# A nanobody on the helical face of an AsnC family protein

The surface this binder covers is one face of a helix, with the loop and the start of the strand that follow it, on an AsnC family protein from Salipiger. The binder is a nanobody (VHH). All structures and effects on binding described here are computed, not measured.

Target sequence: MTTCVFVQIRCTPGTTYKVAEDIALKEIHSELYSTSGEWDLLVKLYIPDDADIGHYINENLADVKHIERTLTTLTFKAF

Starting nanobody sequence: QVQLQESGGGLVQAGGSLRLSCAASGNSDEFRLMGWYRQAPGKEREFVAAIYSDGSTKYADSVKGRFTISRDNAKNTVYLQMNSLKPEDTAVYYCASILFKYWGQGTQVTVSS

Here is the predicted structure of the unmutated complex.
Amino acid sequence: MTTCVFVQIRCTPGTTYKVAEDIALKEIHSELYSTSGEWDLLVKLYIPDDADIGHYINENLADVKHIERTLTTLTFKAF
Amino acid sequence: QVQLQESGGGLVQAGGSLRLSCAASGNSDEFRLMGWYRQAPGKEREFVAAIYSDGSTKYADSVKGRFTISRDNAKNTVYLQMNSLKPEDTAVYYCASILFKYWGQGTQVTVSS
């Protein structure tokens, strides 16, 4: 079983595609978008229920350069 | 639409070498992160190597030191030089535009003992 999680990522200016490429090599995302506004990328991912969500995200993003900040949104129920 | 065409596969003895090529055509903005994956019979597809538009590279641990990925941006072509081949390298090799999830049709590499 998995939990659906969204991660919004703010990248250092000019680096959004590089960050997206590094994330794509992790093969963790179900969907990945560049976005307008305060955030540069939106990642949709499914995390195994037996994993610590915070640790899972940190392990996969810790070596990705040019990330300034992230916002993780857990989901409870899909309709 | 990006189209990817692999070539250079074949049968080779263990310890031998092959060079795979991947010709890319279509929207050149989508030739940024290119790479190679492989799938052996009965196994899941696995990552082999990737090359960024700036020439920096990443490799799977199982191929480090034996395989070299390179690109020729003028020709929109990506190469995989495979040296010191082992029977466990036997697989269909796929070229990919990784971020945009475009795949080639694959080329068979068979390494005999």
């Amino acid at each position: 079983m998995t939990t659906c999680v969204f991660v919004q990522i703010r990248c250092t200016p000019g680096t959004t595609y590089k960050v997206a490429e590094d994330i794509a090599l992790k093969e963790i995302h179900s969907e990945l978008y560049s976005t307008s506004g305060e955030w540069d990328l939106l990642v949709k991912l499914y995390i195994p229920d037996d994993a610590d969500i915070g640790h899972y995200i940190n392990e996969n993003l810790a070596d990705v350069k040019h990330i300034e900040r992230t916002l993780t949104t857990l989901t409870f129920k899909a309709f | 639409q990006v189209q990817l065409q692999e070539s250079g596969g074949g049968l080779v003895q263990a310890g031998g070498s092959l060079r795979l090529s991947c010709a890319a055509s279509g929207n050149s903005d989508e030739f940024r992160l290119m790479g190679w994956y492989r799938q052996a019979p009965g196994k899941e597809r696995e990552f082999v190597a990737a090359i960024y538009s700036d020439g920096s590279t990443k490799y799977a641990d199982s191929v480090k030191g034996r395989f070299t990925i390179s690109r020729d941006n003028a020709k929109n072509t990506v190469y995989l030089q495979m040296n010191s081949l082992k029977p466990e390298d036997t697989a269909v090799y796929y070229c990919a535009s990784i971020l945009f999830k475009y795949w080639g049709q694959g080329t068979q590499v068979t390494v005999s003992s």

Numbering runs sequentially along each chain and follows no antibody scheme. The target helix presents a mixture of nonpolar and charged groups through Y17, K18, A20, E21, D22, A24 and L25. E27 and H29 lie in the loop, and S30 and L32 in the strand.

In the starting complex, binder residues L33, F47, A50, Y52 and I98 gather around target L25. Binder R32 forms a salt bridge with target E21, while framework residues Y37 and R45 reach target E27. Each variant carries a replacement in the binder and is compared with the baseline, the best design up to that point.

## 1. F100Y

F100Y is predicted to leave binding about the same. This CDR3 residue only grazes target Y17, whether as phenylalanine or as tyrosine. The added hydroxyl finds no partner on the target, and the baseline keeps F100.

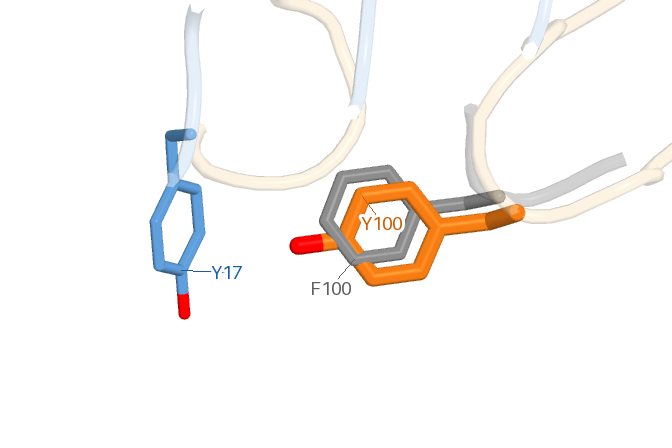
F100Y beside target Y17, with the old side chain in gray, the new one in orange and the target in blue, as in all the close-ups. Throughout, dashed lines are the polar contacts of just the one model drawn; the discussion ignores those that don't recur across predictions.

## 2. L33D

L33D is predicted to impair binding severely. Binder L33, in CDR1, rests against target E21 and L25, whereas the aspartate variant has no reliably modelled pose. A short, negative side chain probably covers L25 poorly and repels E21. Leucine stays.

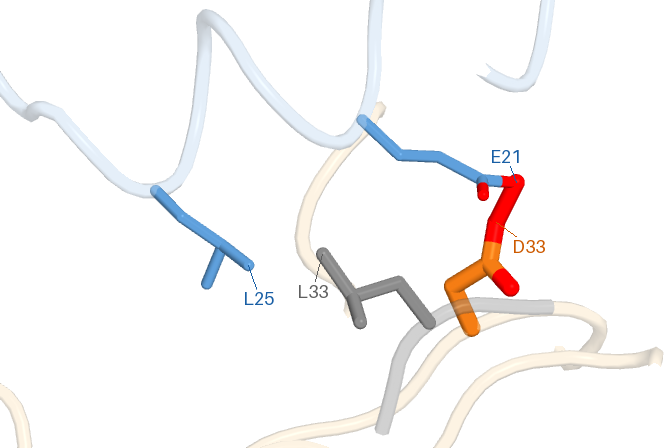
L33D with target E21 and L25.

## 3. I98M

Replacing I98 in CDR3 with methionine, I98M, is predicted to impair binding. Both side chains touch target L25, but binder A50 loses its contact with L25 and binder L99 its contact with target E21. The longer, more flexible methionine may unsettle the surrounding packing, and it is not kept.

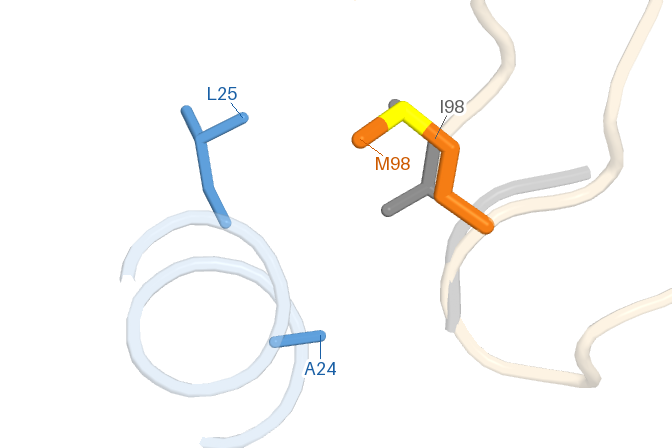
I98M with target A24 and L25.

## 4. K101R

K101R is predicted to improve binding. The CDR3 lysine only brushes target H29 and S30. Arginine forms hydrogen bonds to the backbone of both, and also lies against H29 and bonds with it further.

The charge is unchanged, so the benefit plausibly comes from the flat guanidinium group, which can donate hydrogen bonds in several directions. Although binder Y37 loses its hydrogen bond to target E27, R101 enters the baseline.

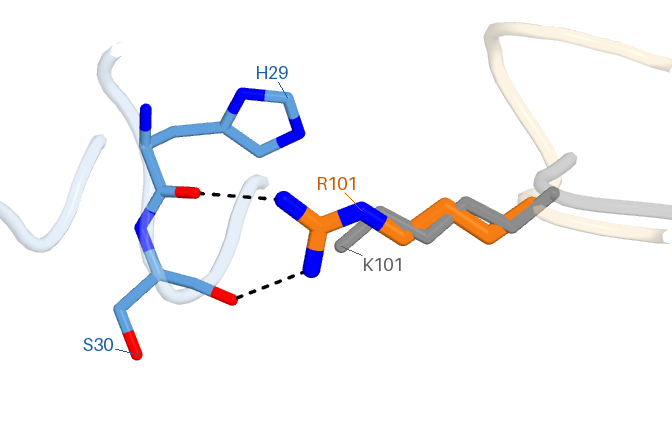
K101R with target H29 and S30.

## 5. K58R

For K58R, in CDR2, predicted binding is essentially unchanged. Arginine packs against target L25, which lysine hardly reaches, but it also brings its positive charge near target K18. Elsewhere the salt bridge from binder R45 to target E27 disappears. Gains and losses may cancel, and the baseline retains K58.

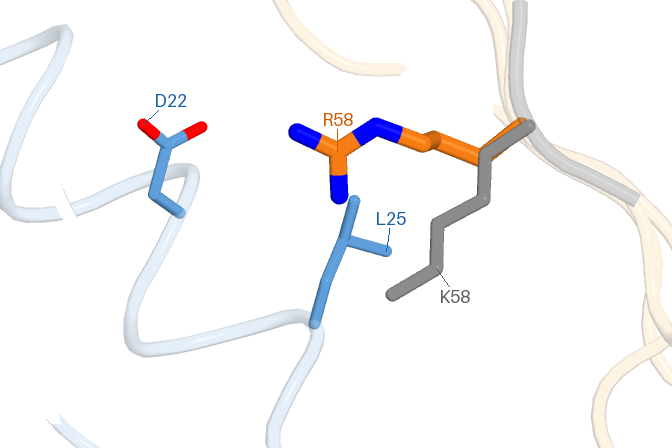
K58R with target D22 and L25.

## 6. L33I

L33I is predicted to impair binding, so it is set aside. Isoleucine meets target E21 and L25 just as leucine does, but the neighbors shift. Binder F47 and K58 gain contact with L25, binder Y52 loses it, and the bridge from binder R45 to target E27 breaks. Branching closer to the backbone may be enough to change how the cluster fits together.

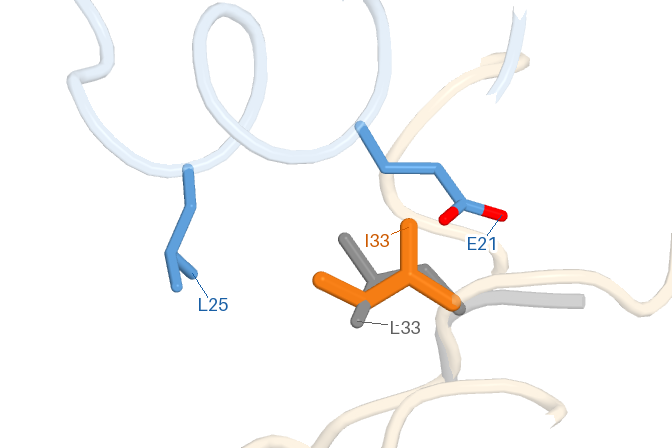
L33I with target E21 and L25.

## 7. I98F

With I98F, the prediction is greatly impaired binding. In the current baseline, binder I98 touches both A24 and L25 on the target helix, while phenylalanine touches only L25. A broad, rigid ring seems to fit less well than a compact aliphatic group, despite its larger nonpolar surface. I98 remains.

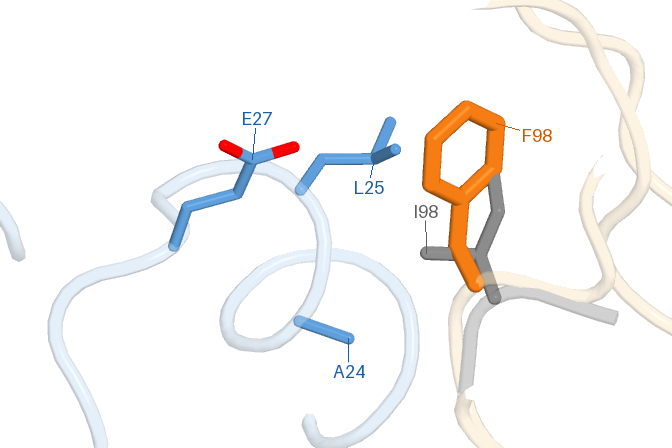
I98F with target A24, L25 and E27.

## 8. Y52W

Y52W is predicted to improve binding. The CDR2 tyrosine lies against target K18, E21 and L25 and forms a hydrogen bond with D22. Tryptophan keeps the L25 contact and bonds to E21 instead. Nearby, binder F47 gains contact with L25 as binder A50 loses it.

An indole combines a wide nonpolar face with an NH donor, which probably suits a spot where a leucine lies next to a glutamate. W52 joins R101 in the baseline.

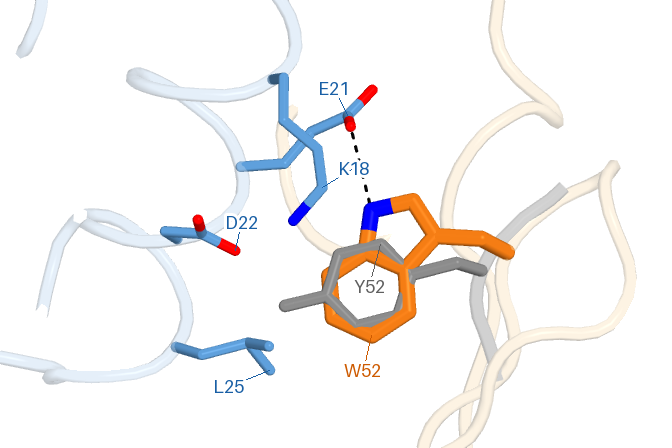
Y52W with target K18, E21, D22 and L25.

## 9. L33F

The replacement L33F is predicted to impair binding. Phenylalanine still reaches target E21 and L25, but the adjacent binder R32 no longer packs against E21. The larger ring may crowd this part of CDR1, and the baseline holds on to leucine.

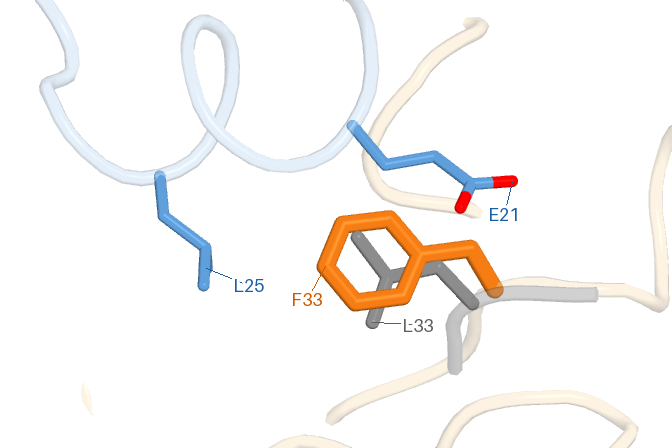
L33F with target E21 and L25.

## 10. I98E

I98E is predicted to impair binding sharply and is discarded. Isoleucine supplies nonpolar contact with target L25, and with glutamate the complex has no dependable pose. A likely cause is the cost of stripping water from a carboxylate beside a leucine that cannot compensate its charge.

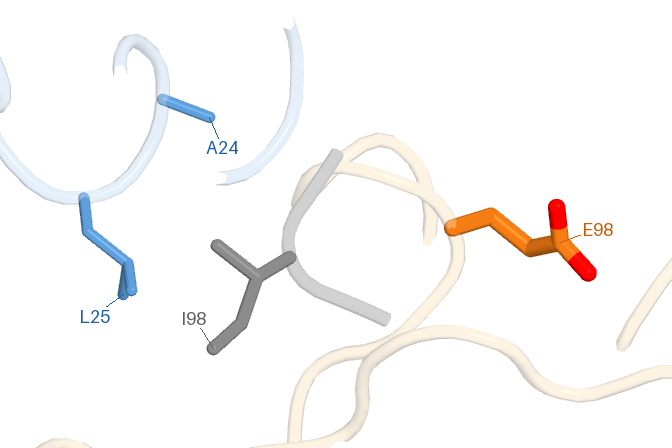
I98E laid onto the baseline pose, with target A24 and L25.

## 11. R101H

A large impairment of binding is predicted for R101H. Histidine makes no lasting contact with the target, so the arginine's hydrogen bonds to target H29 and S30 are gone. Binder R32 also loses contact with target Y17.

Histidine is probably too short to bridge the gap, while the earlier lysine has length but lacks the broad array of donors. R101 is retained.

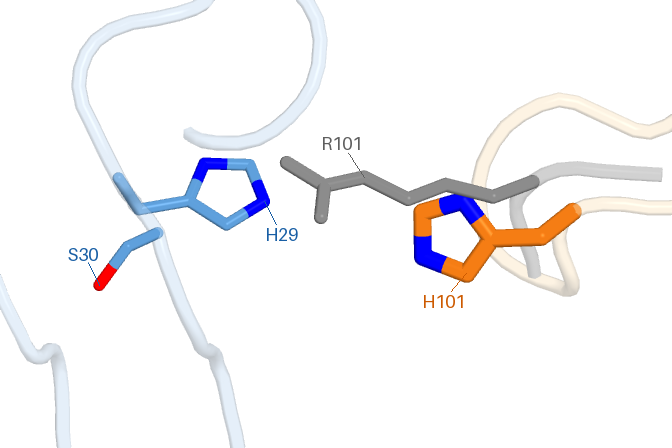
R101H with target H29 and S30.

## 12. L33R

L33R is predicted to impair binding heavily. A positive charge might seem a good match for target E21, but leucine's contacts with E21 and L25 give way to a complex that cannot be modelled with confidence. Binder R32 already pairs with that glutamate, and position 33 appears to need nonpolar packing. The baseline is unchanged.

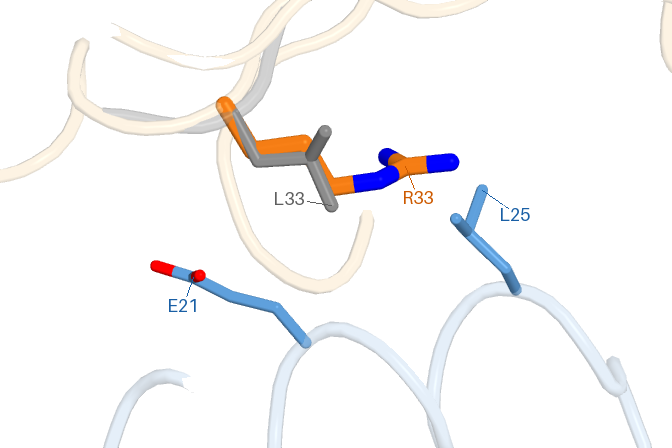
L33R laid onto the baseline pose, with target E21 and L25.

## 13. L33N

For L33N, binding is predicted to be strongly impaired. Asparagine is neutral and branches at the same carbon as leucine, yet no trustworthy pose emerges against target E21 and L25. This suggests that polarity is costly here even without a charge, and L33 stays.

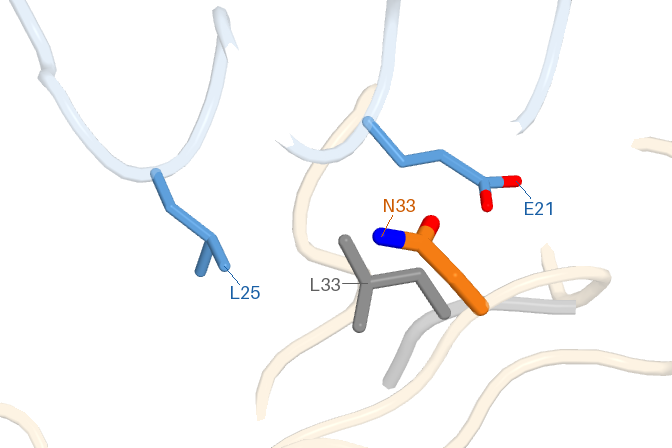
L33N with target E21 and L25.

## 14. F100I

F100I is predicted to impair binding and is not adopted. The faint contact between phenylalanine and target Y17 vanishes, while binder I98 gains contact with target A24. These small changes do not readily explain the result. Since tyrosine is tolerated, an aromatic ring here may help to shape CDR3.

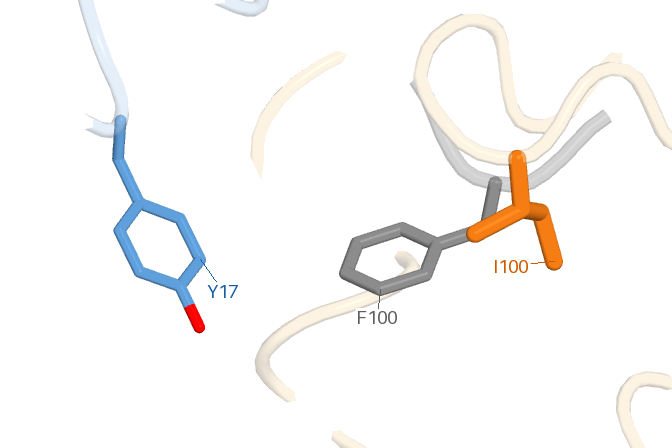
F100I beside target Y17.

## 15. L99F

L99F is predicted to impair binding markedly. Binder L99, in CDR3, sits against target A20 and E21, and the phenylalanine variant yields no convincing pose. Leucine approaches the helix where alanine leaves a little room, probably too little for a ring. The baseline keeps L99.

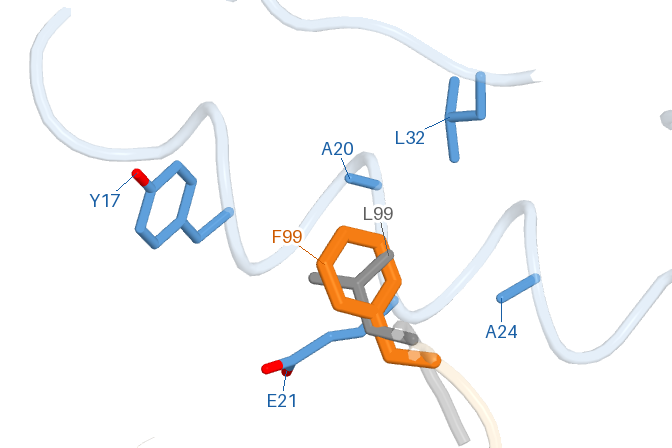
L99F with target Y17, A20, E21, A24 and L32.

## 16. F31L

F31L is predicted to improve binding. Neither side chain at this CDR1 position makes steady contact with the target, but in the variant binder D29 comes to rest against target Y17. The effect therefore looks indirect, perhaps because the smaller residue lets CDR1 settle differently. L31 is carried forward with W52 and R101.

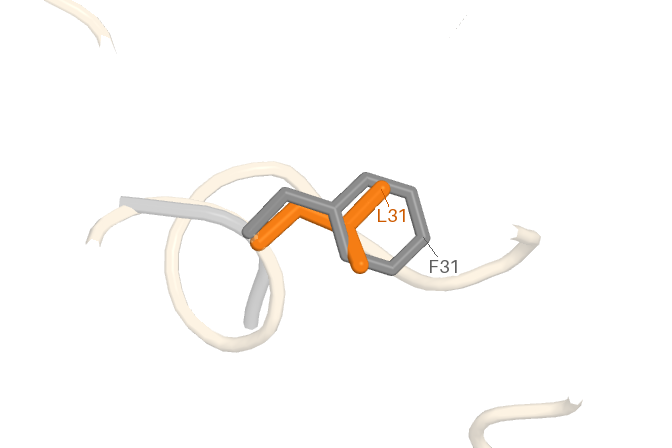
F31L, with no target residue close enough to be drawn.

## 17. L99Y

L99Y is predicted to impair binding by a wide margin. Leucine now touches target Y17 as well as A20 and E21, whereas tyrosine leaves the pose uncertain. Both aromatic replacements at this position fare badly, which points to ring size or shape more than to the hydroxyl. L99 is preserved.

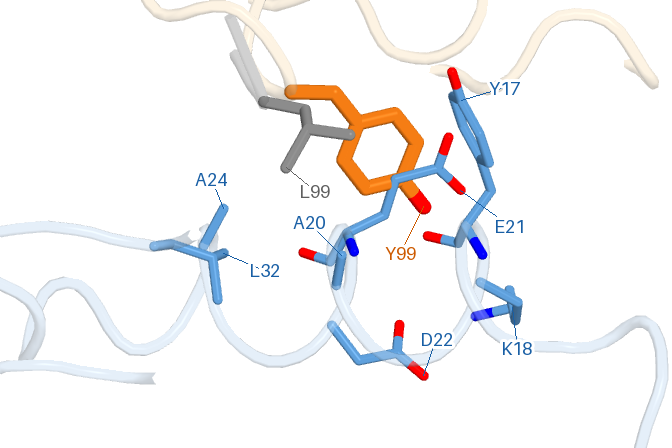
L99Y laid onto the baseline pose, with target Y17, K18, A20, E21, D22, A24 and L32.

## 18. A50P

A50P, in CDR2, is predicted to impair binding. Proline packs against target L25, which alanine only skims, so the contacts alone do not account for the loss. Proline also restricts the backbone and removes an amide hydrogen, which may disturb the binder's local structure. Alanine stays.

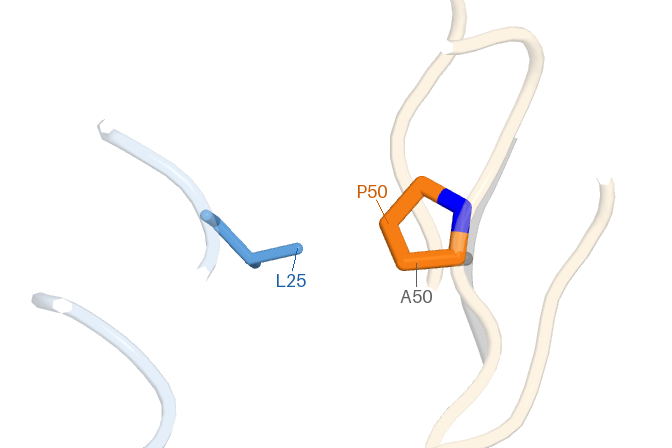
A50P with target L25.

## 19. L33I

On the baseline that now includes L31 and W52, L33I is predicted to impair binding severely. Both isomers again contact target E21 and L25, so the contacts do not explain why the penalty is larger than before. The altered surroundings may be less forgiving of a change in branching. L33 is kept.

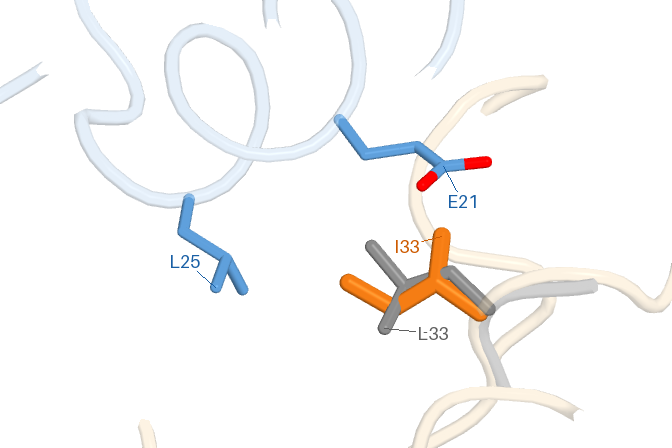
L33I with target E21 and L25.

## What this target wants from a binder

The best design is F31L+Y52W+K101R. It is predicted to bind far better than the starting nanobody, and its interface is modelled with confidence.

Final nanobody sequence: QVQLQESGGGLVQAGGSLRLSCAASGNSDELRLMGWYRQAPGKEREFVAAIWSDGSTKYADSVKGRFTISRDNAKNTVYLQMNSLKPEDTAVYYCASILFRYWGQGTQVTVSS

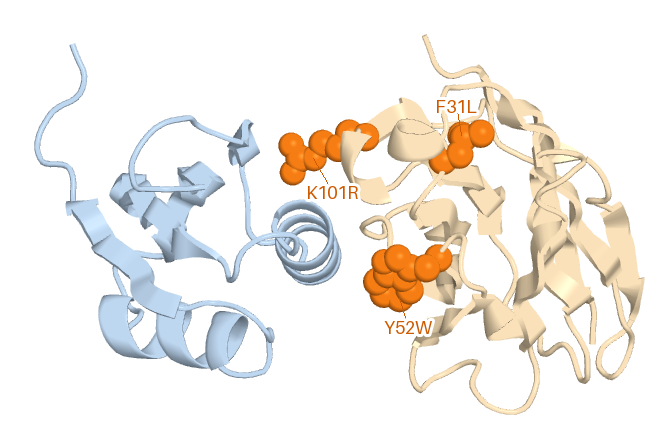
The final complex, with the target in pale blue, the binder in pale orange and the side chains that differ from the start as orange spheres.

The predictions favor a closely fitted nonpolar cluster around target L25, built from binder L33, F47, W52 and I98. Binder L99 extends the packing along the helix to target Y17, A20 and E21. Leucine at 33, isoleucine at 98 and leucine at 99 outperform every replacement tried, including other hydrophobic residues, so shape appears to matter as well as nonpolar character.

Around this cluster, the favored design supplies hydrogen bond donors. Target E21 takes a salt bridge from binder R32 and a hydrogen bond from W52, and arginine at 101 reaches target H29 and S30 better than lysine or histidine does. Binder D29 and R32 rest on target Y17, while the starting framework bonds to target E27 appear dispensable. Among positions with little or no direct contact, the predictions prefer leucine to phenylalanine at 31 and an aromatic ring to isoleucine at 100.

They disfavor charged or polar residues at 33, glutamate at 98, aromatic rings at 33, 98 or 99, and proline at 50. Added contact with L25 is no guarantee of a predicted gain, as binder positions 50 and 58 show.